Side-chain substitutions in a minibinder against SecB

The target was the preprotein translocase subunit SecB from Eubacteriales, possibly a single domain of it.

Target sequence: MKLDKKHYHSIQLKKIQLISLKSTYNESNEGLEGNVPLSISLKNAGEVTDRNKGVCYLQVNIGSENKESELFNVEIVYKGFCESSVDISEKDLKFYLEVQSIPMLWAYARESINNIIVKMGLPPIILPAVNINEIIGEIIREDKMKED

Starting binder sequence: DDERIYIDYEGEDYRLEVYMERDDDGKTRMEMYLYLEDGIFSAKAEYDDDDDDSEIDVSAGFQDKDGDNSFEEAVDPLLDFLDFFFFFFFDFL

Nothing was tested at the bench: all structures and changes in binding are a model's predictions.

1. The first variant combined D24E, L34P, L36I and L93E in the starting binder, the initial template. D24 and L34 had grazed target M1 and I132, respectively, while L36 had rested on target V130 and L93 on target V99. Predicted binding was far lower, and the variant was dropped. It could not be placed reliably on the target. Proline interrupts a strand's hydrogen bonding and glutamate suits a hydrophobic contact poorly, so either may have contributed.

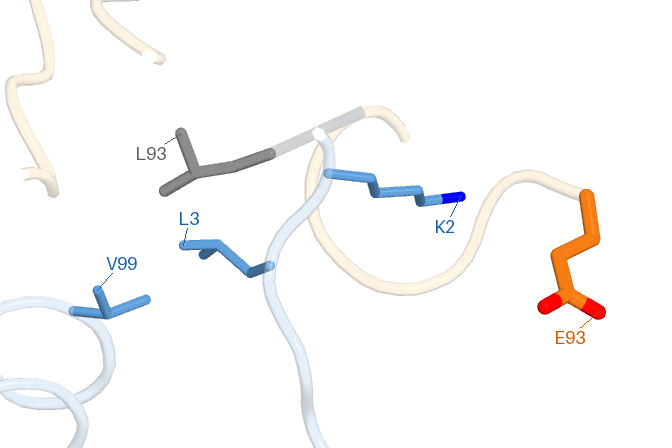
L93E near target K2, L3 and V99, with the variant laid onto the earlier design's pose, the old side chain gray, the new one orange and target residues blue. Each close-up shows one of several predicted models, with close polar atoms joined by dashes; only those that persist from model to model count as bonds in the text.

2. R22K and D76N came next. Strand residue R22 had lain against target K2, and helix residue D76 had brushed target R110, N114, P124 and I125. This variant probably bound much less strongly and was set aside. K22 made no lasting target contact, and N76 no longer reached target R110. These small changes hardly explained so large a drop.

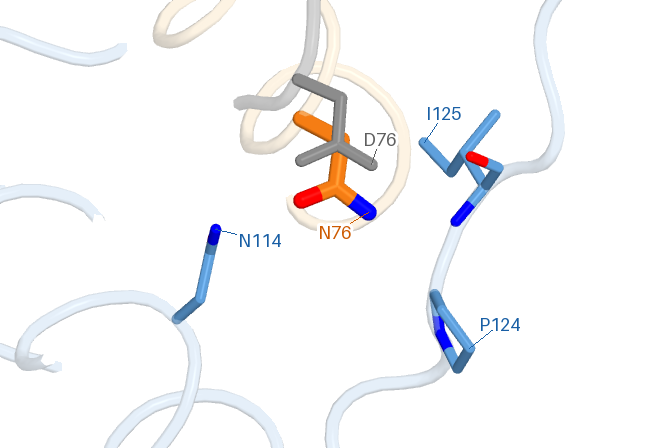
D76N with target N114, P124 and I125.

3. D64P in the fifth strand accompanied E73Q, D76S and L82V in the helix. D64 had skimmed target G34 and N35, E73 had leaned on target I125, D76 had only its faint contacts, and L82 had met target I40 and W106. Compared with the template, the variant showed a gain in predicted affinity, and all four substitutions were carried forward. P64 settled against target N35, Q73 kept target I125, S76 stayed peripheral and V82 retained only target W106. Elsewhere, binder V75 gained target I117. Closer packing may have helped, but no single substitution could be credited.

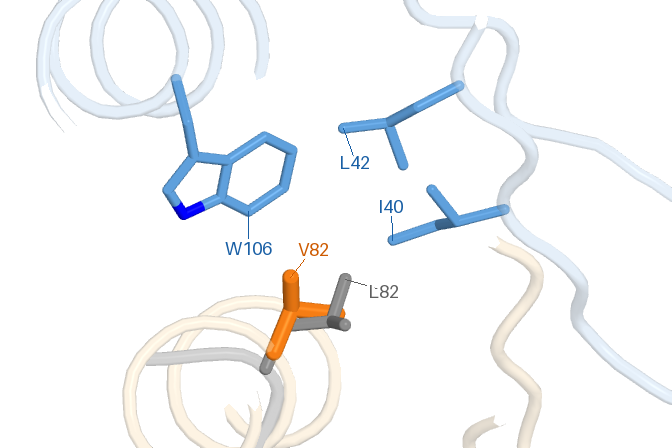
L82V with target I40, L42 and W106.

4. S54I replaced a serine in the fifth strand that only brushed target E98. Against the template, the variant was predicted to bind tighter, and it became the new template. I54 lay against target F95 and E98, probably because its larger, nonpolar side chain could cover surface that serine left open. Binder L93 also left target V99 and formed a backbone hydrogen bond with target L3.

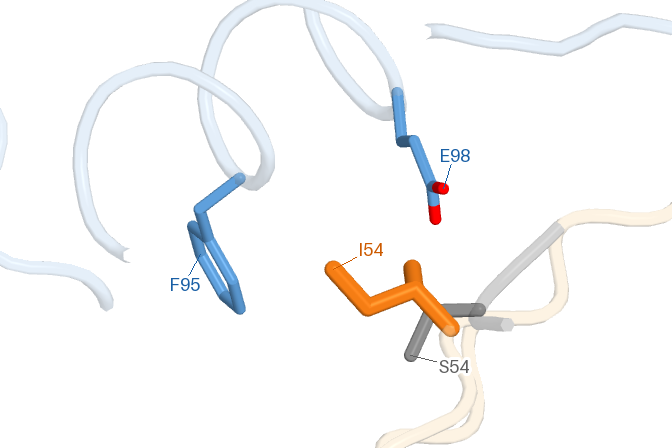
S54I with target F95 and E98.

5. D80Y and V82I both altered the helix. D80 had formed a salt bridge with target R110 and a hydrogen bond with target N133, while V82 had touched target W106. Computed binding was lower, so the template stayed. I82 added contact with target I40, but Y80 lost both polar interactions and merely grazed target I132. Removing the negative charge beside the arginine plausibly outweighed the extra packing.

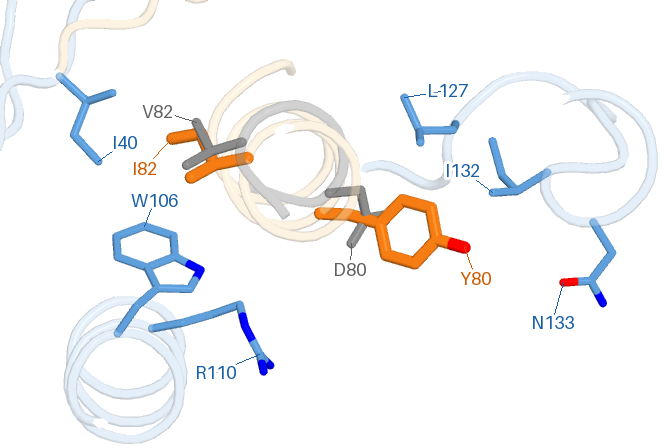
D80Y and V82I with target I40, W106, R110, L127, I132 and N133.

6. D38E was paired with I56G. Loop residue D38 had lightly touched target P128 and A129, and strand residue I56 had nestled against target V99 and I102. The variant was expected to bind less strongly and was not kept. E38 reached target A129, but G56 only skimmed target L42 and N44. Glycine leaves a hydrophobic site unfilled and makes strands more flexible, so it was the likelier cause.

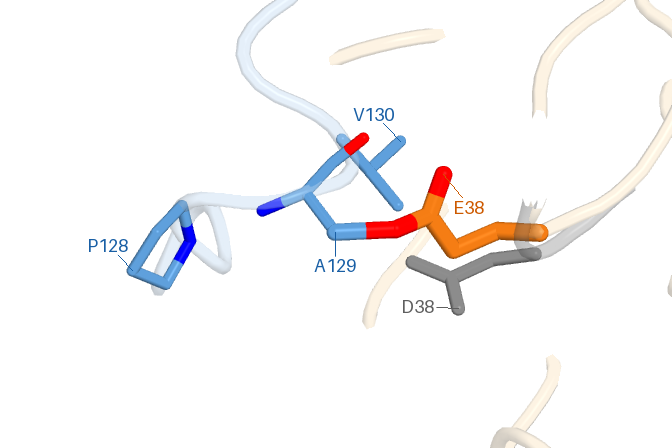
D38E with target P128, A129 and V130.

7. Y14F and F90M changed two aromatic residues. Y14, in a loop, had touched target I135 and hydrogen-bonded to target E138. F90, in the helix, had covered target V99, I102 and P103, with a backbone hydrogen bond to target K5. The variant showed a large loss of modelled affinity and was discarded. F14 still lay against the target but lacked the hydroxyl for its hydrogen bond, and M90 lost target I102 and K5. Either loss could have mattered.

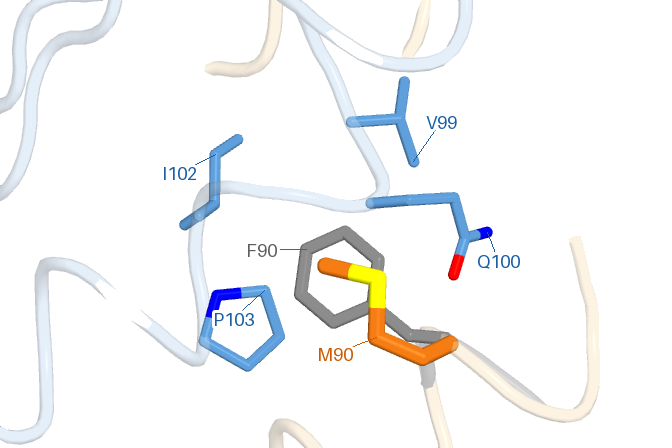
F90M with target V99, Q100, I102 and P103.

8. D25N and S70M altered loop residues that had no persistent target contact. Variant and template were predicted to bind about the same, so the template remained. N25 stayed clear of the target, while M70 reached target L127 and binder F71 lost target L71. The gain and loss may have offset each other.

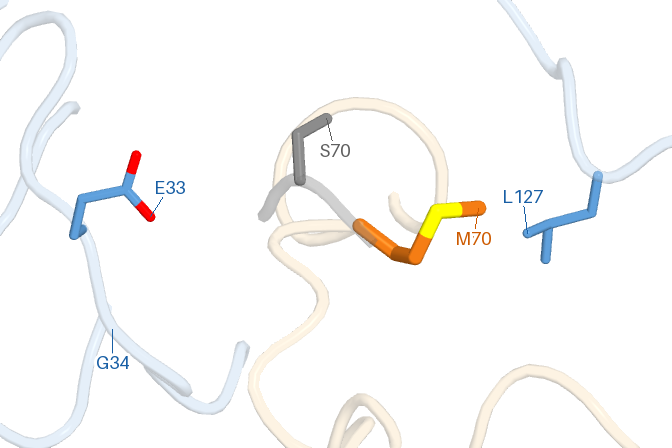
S70M with target E33, G34 and L127.

9. V58I and G61R both fell in the fifth strand. V58 had met target L42 through side-chain contact and backbone hydrogen bonding, and G61 had only grazed target L38 and S39. Predicted binding was higher, and both substitutions entered the template. I58 preserved the strand pairing and extended to target I102. R61 lay along target P37 and S39 and formed a salt bridge with target E65. Fuller packing and complementary charge were both plausible contributors, but they were not separated.

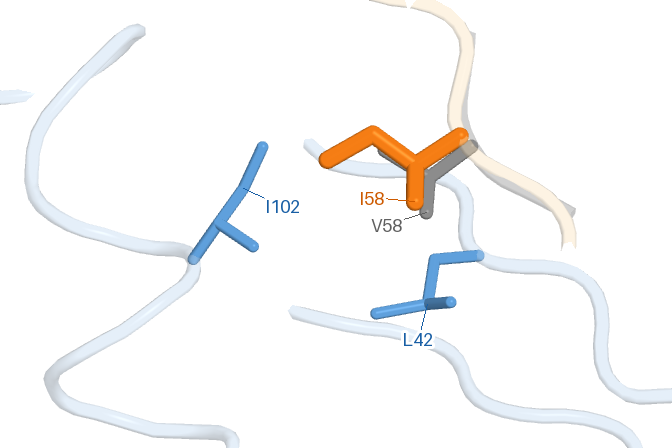
V58I with target L42 and I102.

10. Y9R was combined with F62Y. Y9, in the first strand, had touched and hydrogen-bonded to target E142, while F62 had paired its backbone with target L38. The variant probably bound about as strongly and was not adopted. Y62 kept the pairing. R9 touched target I139 and formed salt bridges with target E142 and D143, but also approached target K146. Repulsion from that lysine may have cancelled any benefit.

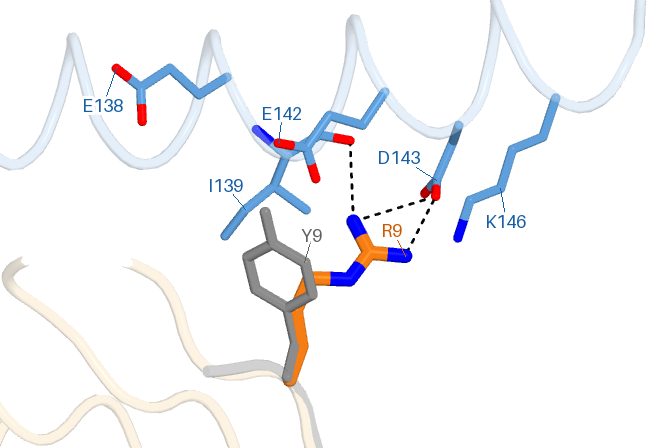
Y9R with target E138, I139, E142, D143 and K146.

11. F90L alone replaced the ring that covered target V99, I102 and P103. Relative to the template, the variant lost predicted affinity and was rejected. L90 held only target P103, and the backbone bond to target K5 disappeared. Binder I58 also lost target I102. Like methionine earlier, leucine seemed unable to span this patch as the broad aromatic ring did.

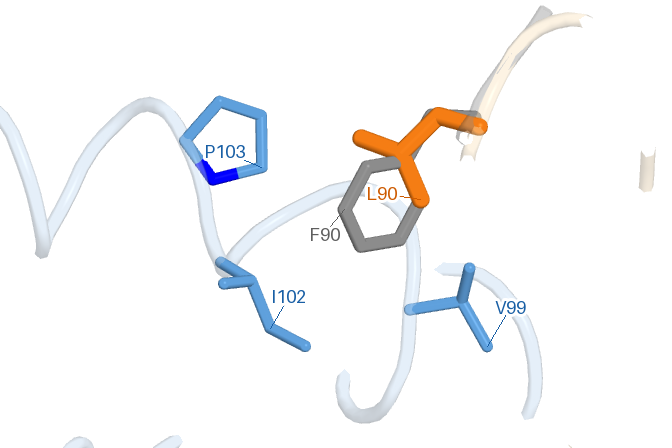
F90L with target V99, I102 and P103.

12. F90L returned alongside A60V. F90 had the same contacts as before, and strand residue A60 had hydrogen-bonded through its backbone to target I40. The variant was modelled as binding far more weakly than the template, which was retained. L90 again held only target P103, and V60 kept its backbone bond. The drop exceeded that for F90L alone, suggesting that valine added a penalty, although its contacts did not reveal why.

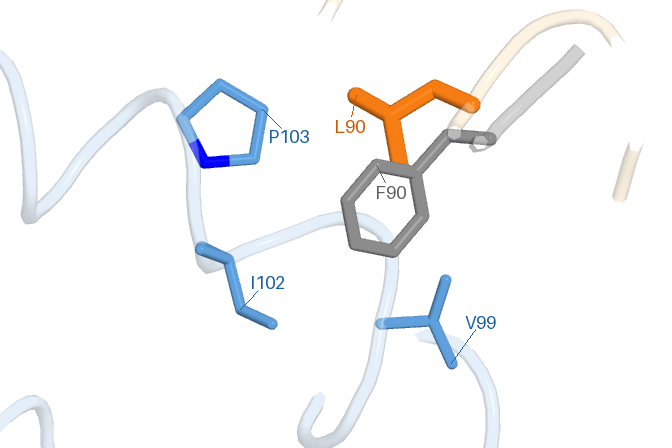
F90L in the A60V variant, with target V99, I102 and P103.

13. D25W, I58M, E72F and L79N were introduced together. D25 had grazed target M1, I58 had met target L42 and I102, and E72 had touched target L71 and L122. In the helix, L79 had lain against target W106, R110 and I113. Computed binding was lower, and none was kept. W25 found no steady partner, M58 preserved the old contacts and F72 traded target L71 for P123. N79 hydrogen-bonded to target N114 but lost target I113 and its backbone bond to target R110. A polar amide in this largely hydrophobic site was one possible cause.

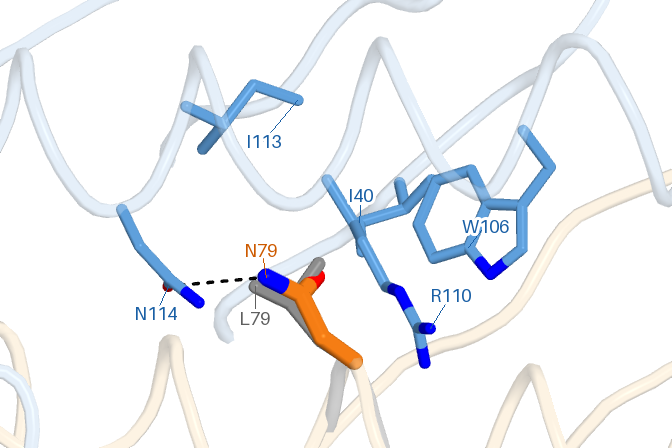
L79N with target I40, W106, R110, I113 and N114.

14. Y9H, Y14W, P64Y and D83W placed new aromatic rings at the interface. Y9 had bonded to target E142, Y14 had touched target I135 and I139, and P64 had rested on target N35 and V36. Helix residue D83 had a hydrogen bond to target W106 and a salt bridge with target R110. The variant was expected to bind much less strongly and was dropped. H9 and W14 kept their partners, but Y64 only brushed target G34. W83 spread across target P103, W106, A107 and R110 without either polar interaction. Its bulk may have been a poor exchange for charge, though the loss of P64 could also have counted.

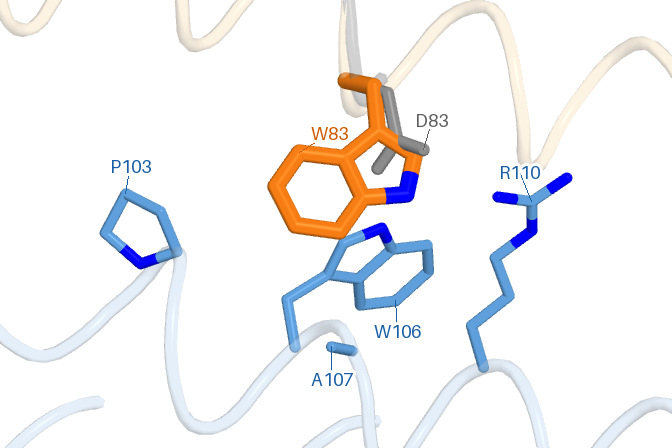
D83W with target P103, W106, A107 and R110.

15. F62Y was tried alone, at the position whose backbone paired with target L38. The variant showed essentially no change in predicted affinity, leaving the template in place. Y62 kept that pairing and gained nothing, presumably because the main chain made the interaction and the added hydroxyl had no target partner.

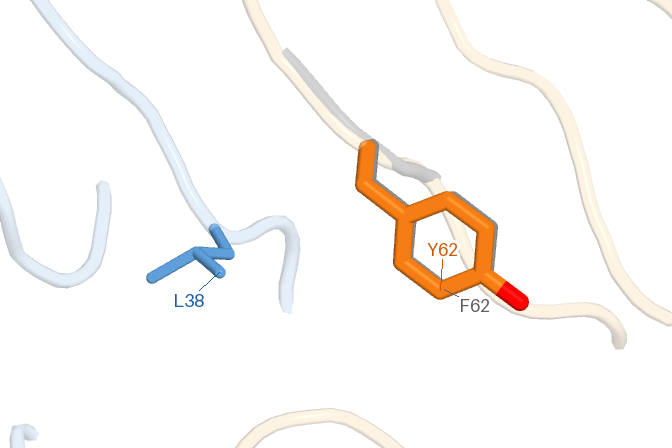
F62Y with target L38.

16. I58F, R61K, N69L and F81D were combined. I58 had met target L42 and I102, and R61 had touched target P37 and S39 and bridged to target E65. Loop residue N69 had no steady contact, and helix residue F81 had grazed target I132. The variant was predicted to bind far more weakly than the template and was discarded. Its position on the target was uncertain, so no new contacts could be read. Crowding by F58 or disruption of the binder's helix by D81 were only possibilities.

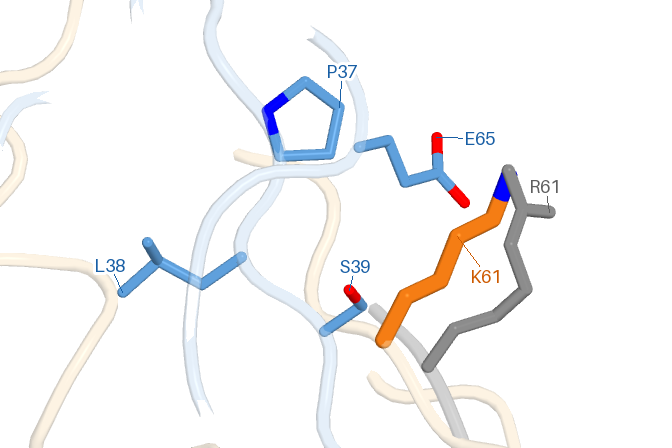
R61K with target P37, L38, S39 and E65.

17. L93N changed the binder's terminal residue, which had lain against target L3 and hydrogen-bonded to its backbone. Predicted binding was far lower, and the substitution was rejected. N93 still touched target L3, but the backbone bond was gone. Leucine's nonpolar side chain may have held the two chain ends together, which would also fit the earlier result for the variant containing L93E.

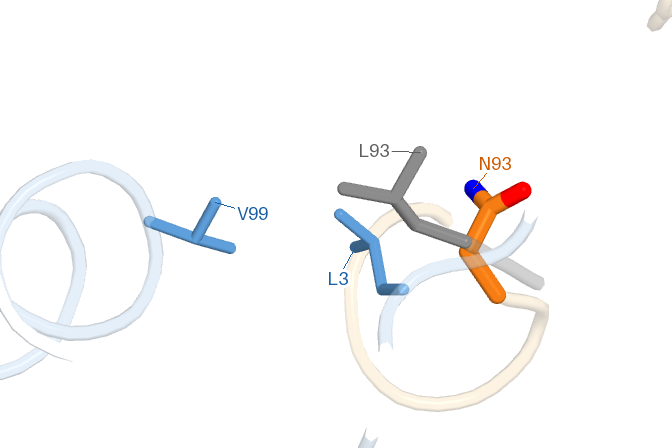
L93N with target L3 and V99.

The best design overall was variant 9, carrying S54I, V58I, G61R, D64P, E73Q, D76S and L82V. It was predicted to bind far better than the starting binder, with a confidently modelled interface.

Final binder sequence: DDERIYIDYEGEDYRLEVYMERDDDGKTRMEMYLYLEDGIFSAKAEYDDDDDDIEIDISARFQPKDGDNSFEQAVSPLLDFVDFFFFFFFDFL

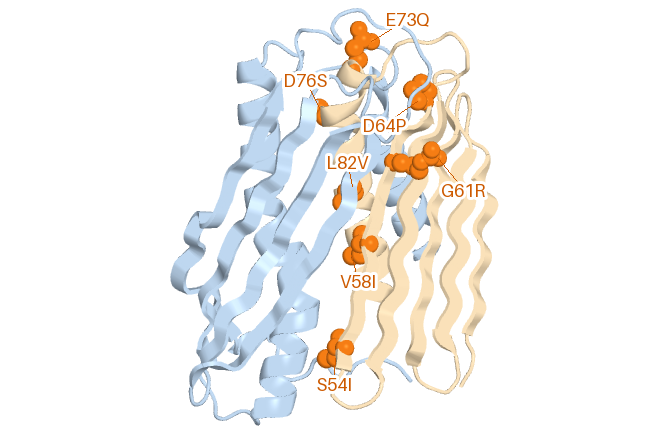
The final complex, with the target pale blue, the binder pale orange and side chains that differ from the start shown as orange spheres.

The predictions favored a binder that paired a strand with target L38, I40 and L42 and laid a helix beside it. In that strand, binder positions 54, 56 and 58 suited isoleucine, covering target F95, V99 and I102. Position 60 did better as alanine, position 61 suited arginine facing target E65, and position 62 accepted phenylalanine or tyrosine. In the helix, binder F71, V75, L78, L79 and F86 supplied hydrophobic contacts, while D80 and D83 matched the charge of target R110.

Single substitutions gave the clearest guidance: a hydrophobic side chain at binder position 54, phenylalanine at 90 and leucine at 93. The predictions argued against shrinking F90 or making L93 polar. Less directly, since other substitutions came with them, they disfavored glycine at 56, a polar residue at 79 and aromatic rings in place of the aspartates at 80 and 83.